The target is a bacterial DUF861 domain-containing protein: MSASIVRLDGEVEADTSEPAGDRLIAGHPRMEVRNYFADGTQQFFAGRWSATRGKWRIRYTENELCVMTAGRVVLESTTGQRCTFGPGDAFVVPAGFVGTWEVIEDCAKIYAIFESKD

The starting binder is an antibody Fv: VH: EVQLVESGGGLVKPGGSLRLSCAASGFTFSDHSMHWVRQTPEKRLEWVATINKDGSRTYFPDSVKGRFTISRDNAKNSLYLQMNSLRAEDTAVYYCAREGVIDNGNWLFALDVWGQGTTVTVSS VL: DIVMTQTPLSLSVTPGQPASISCKSSQRLSLSQGPSYLNWYLQKPGQSPQLLIYYISDRFSGVPDRFSGSGSGTDFTLKISRVEAEDVGVYYCMQMSKYPITFGGGTKVEIK

Structure prediction before any mutation:
Amino acid sequence: MSASIVRLDGEVEADTSEPAGDRLIAGHPRMEVRNYFADGTQQFFAGRWSATRGKWRIRYTENELCVMTAGRVVLESTTGQRCTFGPGDAFVVPAGFVGTWEVIEDCAKIYAIFESKD
Amino acid sequence: EVQLVESGGGLVKPGGSLRLSCAASGFTFSDHSMHWVRQTPEKRLEWVATINKDGSRTYFPDSVKGRFTISRDNAKNSLYLQMNSLRAEDTAVYYCAREGVIDNGNWLFALDVWGQGTTVTVSS
Amino acid sequence: DIVMTQTPLSLSVTPGQPASISCKSSQRLSLSQGPSYLNWYLQKPGQSPQLLIYYISDRFSGVPDRFSGSGSGTDFTLKISRVEAEDVGVYYCMQMSKYPITFGGGTKVEIK
Repeated sequence: MSASIVRLDGEVEADTSEPAGDRLIAGHPRMEVRNYFADGTQQFFAGRWSATRGKWRIRYTENELCVMTAGRVVLESTTGQRCTFGPGDAFVVPAGFVGTWEVIEDCAKIYAIFESKD
Repeated sequence: EVQLVESGGGLVKPGGSLRLSCAASGFTFSDHSMHWVRQTPEKRLEWVATINKDGSRTYFPDSVKGRFTISRDNAKNSLYLQMNSLRAEDTAVYYCAREGVIDNGNWLFALDVWGQGTTVTVSS
Repeated sequence: DIVMTQTPLSLSVTPGQPASISCKSSQRLSLSQGPSYLNWYLQKPGQSPQLLIYYISDRFSGVPDRFSGSGSGTDFTLKISRVEAEDVGVYYCMQMSKYPITFGGGTKVEIK
């Protein structure tokens, strides 16, 4: 039997959260994740994410493709790289990225993630 | 010498109240979020409360929300837990814990310093 | 709430032999905002917990290199390459990725 195509829409219960502890820098961000696909090895994921205004620290061990669908965000690395993204922009946050995620306007994105198991 | 010392534990009847204190020394207290974690008689660890650096934000699990209040006095290097409407299941050793910021150039985001604990017993 | 399940509940180890402790979370600790904040603690007899490993695999300063952490997704492991007498106690995993902060049930390590 062949695998089915998975749409990244429809009703999936959101996993809601906010940054815990000293990761939170500013605001009262609330995040929602709707994960629509996980592969059989639990290394590849695809879904939708949204967040309200705020700023928090991030440290990535996975590679994430982000395609913004709404709002405006600023990513800044600890080494000083600073990027602003809005609807239609696509970018990758690579494994090893250390910095901050700031939501200027309530935002949403489509994501694809690869996380190595080694 | 980084140190956290809890006090205020004791025996209390159900429905009663206690206030726990934690005295901090050997570090800049106002630079750290602080936590209360309890250990039940069965040796399970349960997070009880968090307060951020300036005290503007507090967080609680549903099991204690509305009954417990966390506060801090940065001028006195002190952390507090006010426990009201106590229940038998609140019986535990209560630890004061510091959230670390940096270790070896990495953001830490873990409880790196714990006190020795103070015992609370809720019993008829 | 994220439930953290540790196995085994206890283990007896001959000094100098390895030990391995598993921690499984009921859901991924973090997705699409970076890392799983998964930490390991040791509580020695009569003492409060002490931090060993943070961020899955980063060894806290002063912790011997015989301790190592690994894992991803929902499956995490603490390994002790050569158990010493001072390693006796109860080991706890802990997630700090999402509120409520939750701990594993503990794994008691003994010397036989």

The site combines a loop around target G21, D22 and R23, strands bearing the aromatic target residues F45, W49 and Y111, and a basic patch at target R57 and R59. Both antibody chains meet the loop and the basic patch, while CDR-L1 lies against the aromatic residues. Numbering is sequential along each chain.

All structures and outcomes here come from computed predictions of the complex, not from measurement. Each variant is built on and compared with the working design, the best one so far.

## Heavy-chain S33D

Versus the working design, heavy-chain S33D is predicted to bind worse. This CDR-H1 serine hydrogen-bonds to target D22 through both backbone and side chain. Aspartate bonds to that residue's backbone but brings two carboxylates together. Their repulsion probably outweighs a new salt bridge between heavy-chain K53 and target D22, and serine stays.

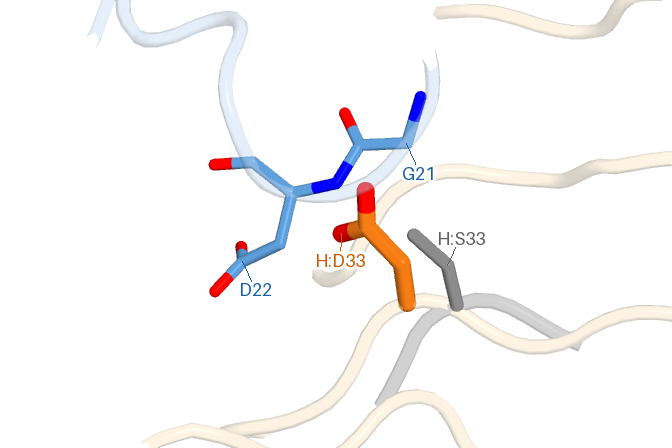
Heavy-chain S33D beside target G21 and D22, with the old side chain gray, the new one orange and target residues blue. Dashes in these pictures mark polar contacts in a single prediction; a bond that most other predictions lack is treated as absent in the text.

## Light-chain R28I/Y99A

When light-chain R28I/Y99A is modeled, the complex is destabilized. In CDR-L1, isoleucine still touches target F45 but cannot replace arginine's salt bridge to target E115. In CDR-L3, alanine gives up tyrosine's packing against target E18 and A20 and its hydrogen bond to the target G21 backbone. Either loss could matter, and neither mutation is kept.

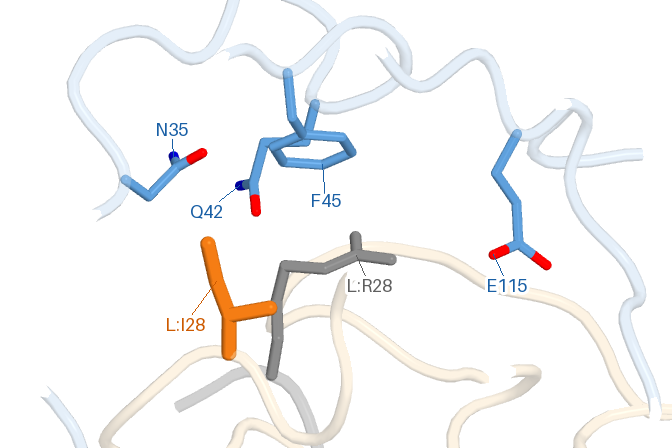
Light-chain R28I with target N35, Q42, F45 and E115.

## Light-chain K98Y

There is reason to expect that light-chain K98Y makes binding neither stronger nor weaker. This CDR-L3 position keeps its contact with target S17 and loses a salt bridge to target D15. Nearby, light-chain S97 gains a backbone hydrogen bond and M96 loses one. The salt bridge appears dispensable, but with no advantage to tyrosine, lysine stays.

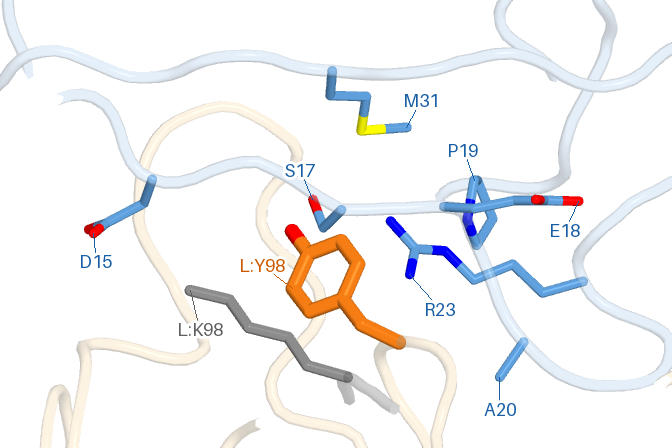
Light-chain K98Y near target D15, S17, A20 and R23.

## Light-chain L31D/Y99R

After light-chain L31D/Y99R, the binder is predicted to show a large loss in affinity, and the pair is dropped. The CDR-L1 leucine ordinarily rests against target N35, F45 and I113, and the tyrosine against target E18 and A20. Charged replacements plausibly suit these surfaces poorly, but the variant cannot be placed reliably on the target, so its contacts are unknown.

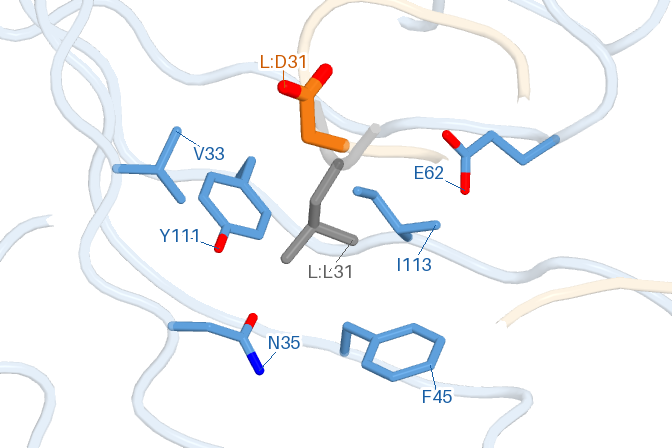
Light-chain L31D with target N35, F45 and I113.

## Light-chain Y37R

Versus the working design, light-chain Y37R is expected to bind worse. The CDR-L1 tyrosine lies against target R23. Arginine keeps that contact and bonds to the target A20 backbone, but light-chain Y55 and M96 lose hydrogen bonds to the target. A second positive charge beside target R23 may unsettle the neighborhood, and tyrosine remains.

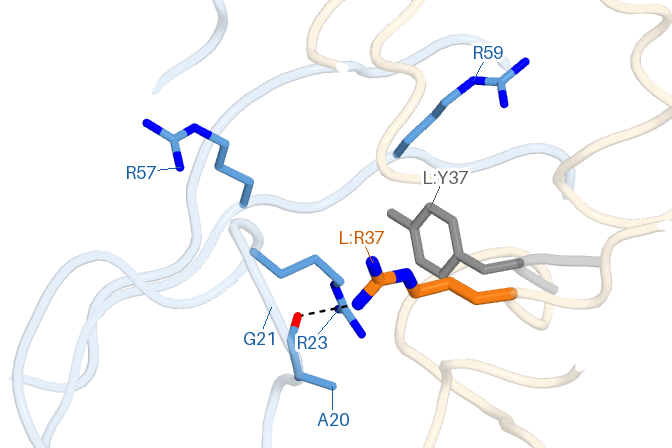
Light-chain Y37R near target A20, R23 and R59.

## Heavy-chain R57H

When heavy-chain R57H is modeled, the stability of the complex is essentially unaffected. Histidine preserves this CDR-H2 position's hydrogen bonds to target H28 and the target G27 backbone, but no longer reaches target L24. That contact seems to contribute little. The working design keeps arginine.

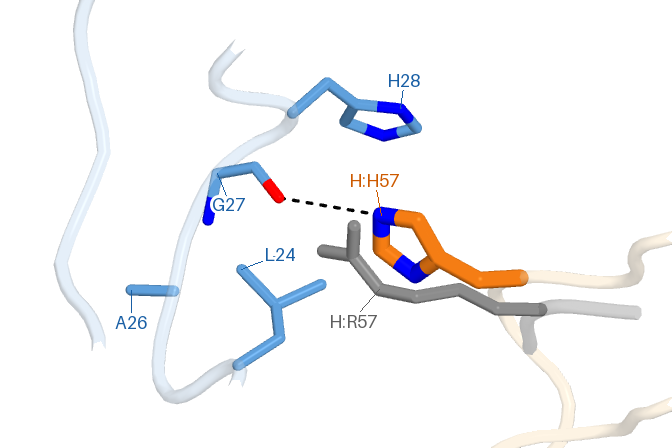
Heavy-chain R57H beside target L24, G27 and H28.

## Light-chain S32N

Light-chain S32N can be expected to leave binding about as strong as before. The CDR-L1 serine sits against target W49 and Y111 and hydrogen-bonds to target E64 and K109. Asparagine, also compact and polar, retains all but the bond to target E64, which may explain the tolerance. It is not adopted.

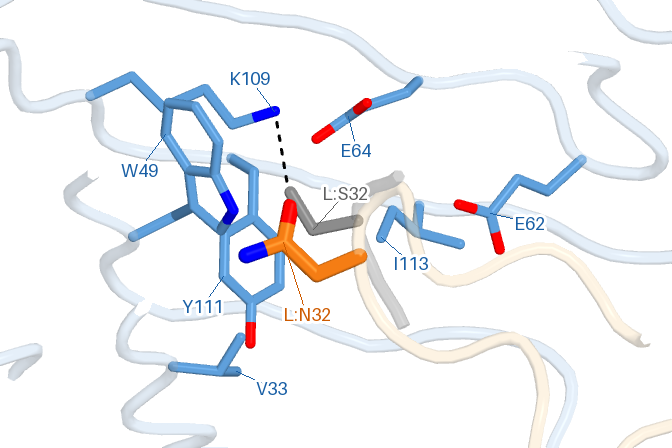
Light-chain S32N among target W49, E64, K109 and Y111.

## Heavy-chain S33R

After heavy-chain S33R, predicted affinity falls far below that of the working design, which keeps serine. Arginine might seem a natural partner for target D22, yet no trustworthy bound arrangement emerges. Since aspartate also loses ground here, the position probably depends on serine's small size and hydrogen-bond geometry more than on charge.

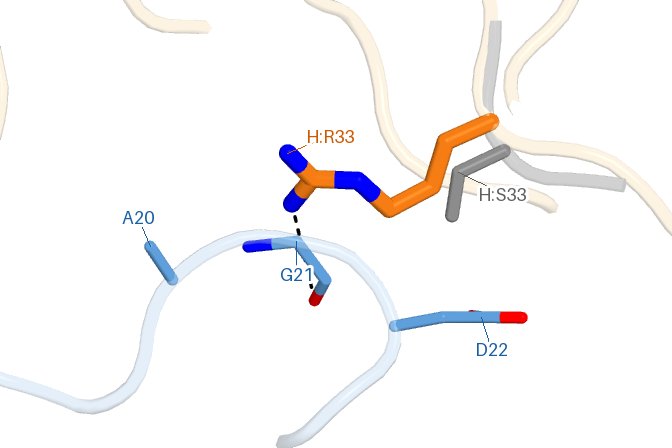
Heavy-chain S33R with target A20, G21 and D22.

## Light-chain S32Y/Y55R

Versus the working design, light-chain S32Y/Y55R is predicted to bind far worse and is discarded. The new light-chain Y32 leaves serine's niche and lies against target D15 and S17. In CDR-L2, arginine forfeits tyrosine's hydrogen bond to the target R59 backbone and brings like charges together, while light-chain D58 loses its salt bridge to that residue. Crowding and repulsion are both plausible causes, and this variant cannot separate them.

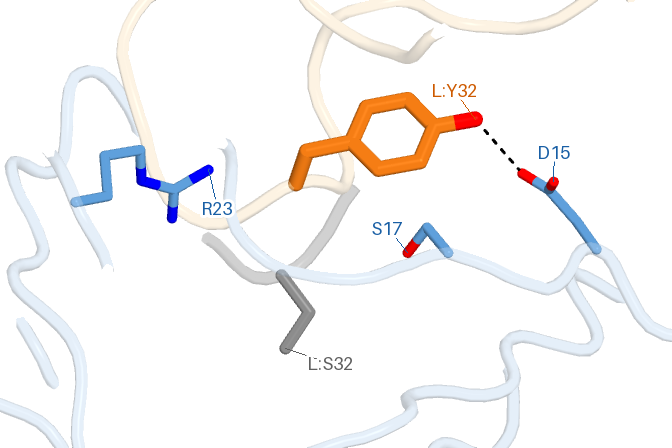
Light-chain S32Y near target D15, S17 and R23, with the old binder laid onto the new pose.

## Light-chain S97Q

When light-chain S97Q is modeled, the complex is about as stable as before. This CDR-L3 residue bonds to target R23 through its backbone, which glutamine does equally well. Hydrogen bonds appear elsewhere, to target D15, E18 and E62, without evident benefit, so serine stays.

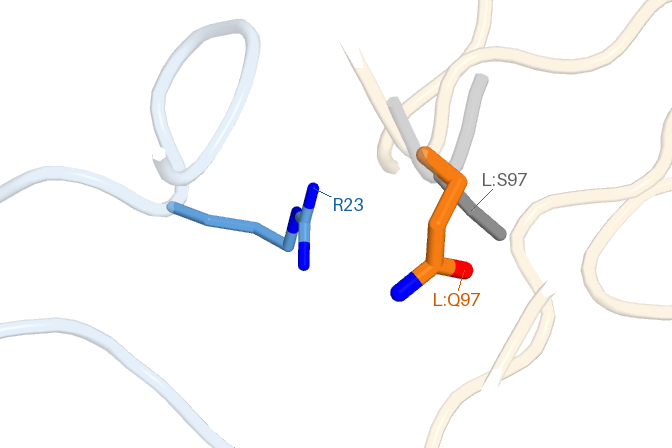
Light-chain S97Q beside target R23.

## Light-chain S32E

There is reason to expect that light-chain S32E neither strengthens nor weakens binding. Glutamate stays against target W49 and Y111 and turns serine's hydrogen bond to target K109 into a salt bridge. It also approaches the acidic target E62 and E64, so attraction and repulsion may cancel. The working design is unchanged.

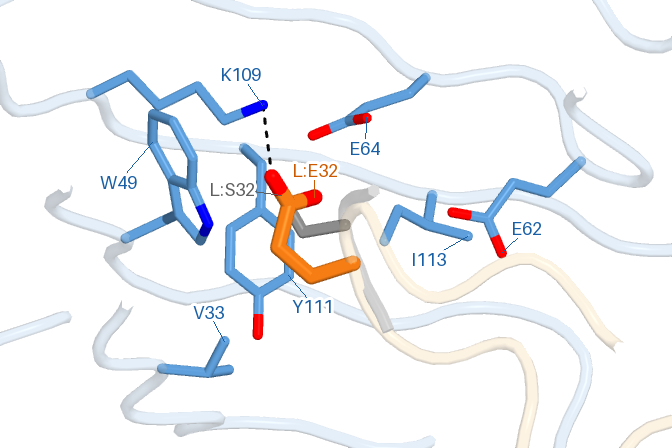
Light-chain S32E among target W49, E62, E64 and K109.

## Light-chain Y99R

After light-chain Y99R, the binder is expected to lose much of its affinity, so tyrosine is retained. The model gives no dependable placement from which to read new contacts. This mutation is thus damaging even without light-chain L31D, probably because arginine cannot reproduce the ring's fit along target E18 to G21.

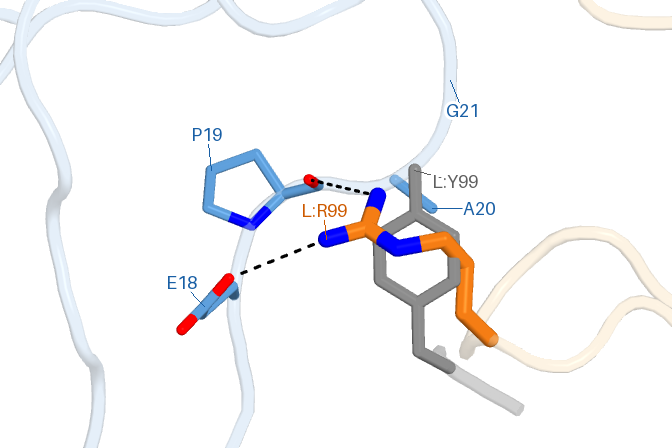
Light-chain Y99R with target E18, P19, A20 and G21.

## Light-chain S97R

Versus the working design, light-chain S97R is predicted to bind about equally well and is not carried forward. The backbone bond to target R23 persists, and arginine adds a salt bridge to target D15. As with light-chain K98Y, pairing with this aspartate seems to matter little.

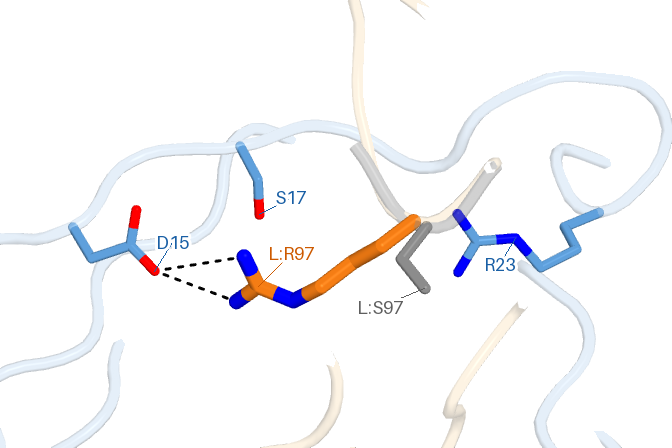
Light-chain S97R near target D15, S17 and R23.

## Light-chain P35D/M96N

When light-chain P35D/M96N is modeled, the complex is stabilized, and this variant becomes the working design. In CDR-L1, proline only grazes target R59, and aspartate makes similarly marginal contact with target R57 and R59. In CDR-L3, asparagine keeps methionine's backbone bond to target R23. The backbone of heavy-chain W107 gains a hydrogen bond to target R59. An acid near the basic patch may help, but neither mutation can be credited alone.

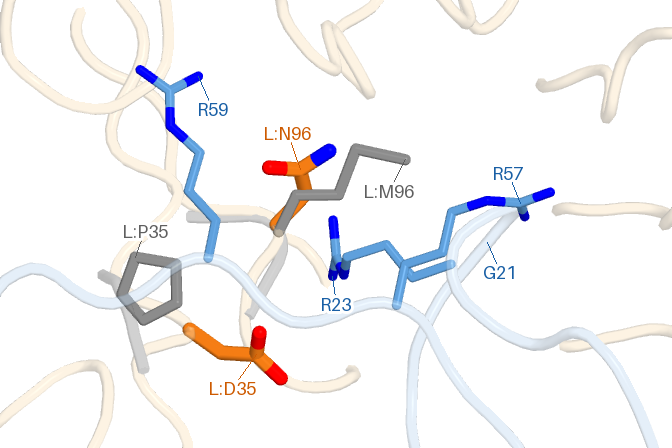
Light-chain P35D/M96N with target G21, R23, R57 and R59.

## Light-chain Y55F

There is reason to expect that light-chain Y55F makes binding stronger, and it is kept. The ring still rests on target R59 and T61, but the hydrogen bond to the target R59 backbone disappears, as does the recently gained bond from heavy-chain W107. The contacts do not explain the improvement. Possibly the hydroxyl's bond never repays the cost of removing it from water.

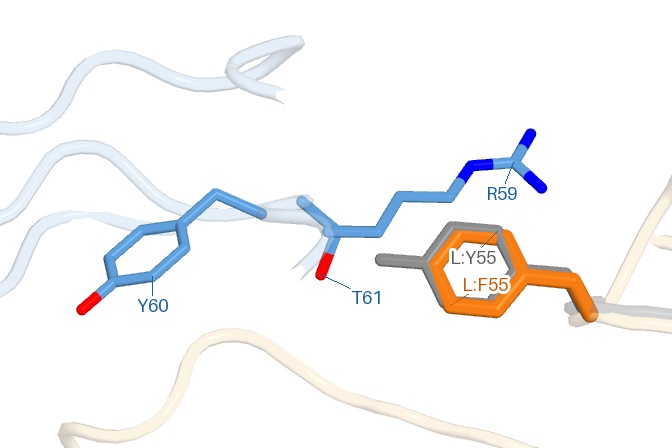
Light-chain Y55F beside target R59, Y60 and T61.

## Light-chain I101Y

After light-chain I101Y, the binder is predicted to gain affinity, and the mutation joins the working design. Isoleucine at this CDR-L3 position has no lasting contact with the target. The longer tyrosine reaches target A20 and hydrogen-bonds to the target G21 backbone, which likely extends the hold on the loop.

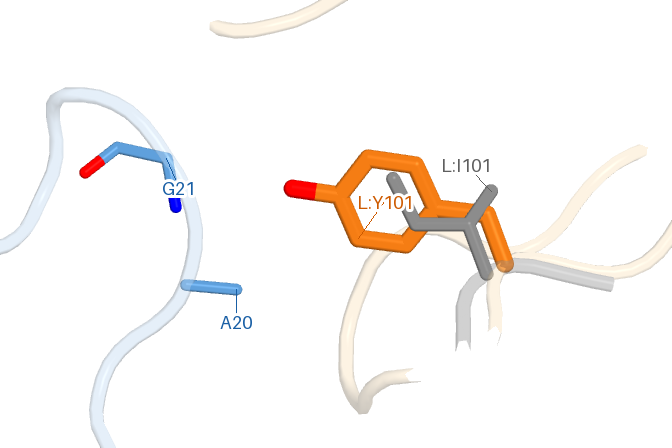
Light-chain I101Y with target A20 and G21.

## Heavy-chain F109W

Versus the working design, heavy-chain F109W is computed to bind worse. The CDR-H3 phenylalanine fits against target D22, R23 and R57, whereas tryptophan touches only the two arginines. CDR-L1 also loses contacts with target M31, E62 and K109, suggesting that the larger ring shifts how the antibody sits. Phenylalanine stays.

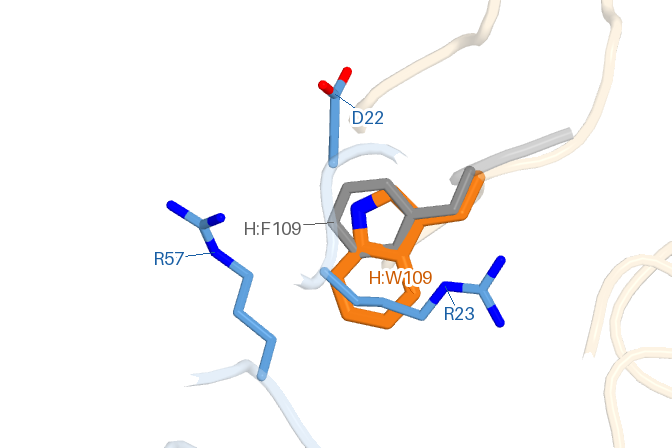
Heavy-chain F109W among target D22, R23 and R57.

## The resulting design

The best design overall carries light-chain P35D/Y55F/M96N/I101Y and is predicted to bind far better than the start: VH: EVQLVESGGGLVKPGGSLRLSCAASGFTFSDHSMHWVRQTPEKRLEWVATINKDGSRTYFPDSVKGRFTISRDNAKNSLYLQMNSLRAEDTAVYYCAREGVIDNGNWLFALDVWGQGTTVTVSS VL: DIVMTQTPLSLSVTPGQPASISCKSSQRLSLSQGDSYLNWYLQKPGQSPQLLIYFISDRFSGVPDRFSGSGSGTDFTLKISRVEAEDVGVYYCMQNSKYPYTFGGGTKVEIK

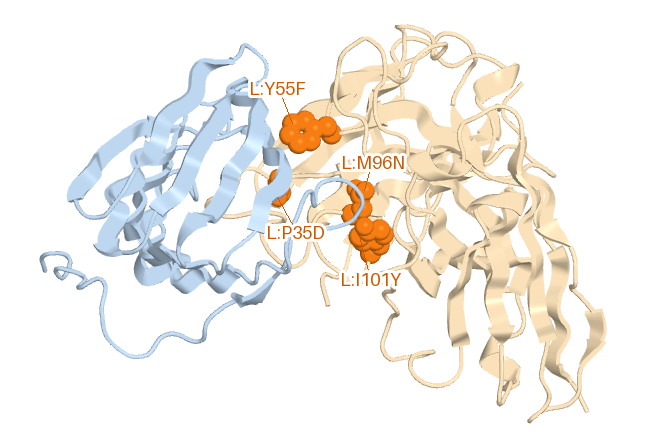
The final complex, with the target pale blue, the binder pale orange and side chains that differ from the start as orange spheres.

At the target loop from A20 to R23, the predictions favor close-fitting aromatic rings and hydrogen bonds involving the backbone. They prefer tyrosine at light-chain 37, 99 and 101, phenylalanine at heavy-chain 109, and a small serine at heavy-chain 33 facing target D22.

On the target's aromatic strands, the favored design keeps a hydrophobic leucine at light-chain 31 and a polar residue at light-chain 32, where serine, asparagine and glutamate fare alike. Near target R59, the predictions prefer phenylalanine at light-chain 55, with light-chain D58 supplying a salt bridge. Light-chain D35 and N96 are supported only as a pair. Heavy-chain 57 and light-chain 97 and 98 tolerate the replacements tried.

The predictions argue against either charge at heavy-chain 33, arginine at light-chain 37 or 99, and a larger ring at heavy-chain 109. An added salt bridge does not by itself improve predicted binding in these variants, so this target appears to reward fit more reliably than extra charge.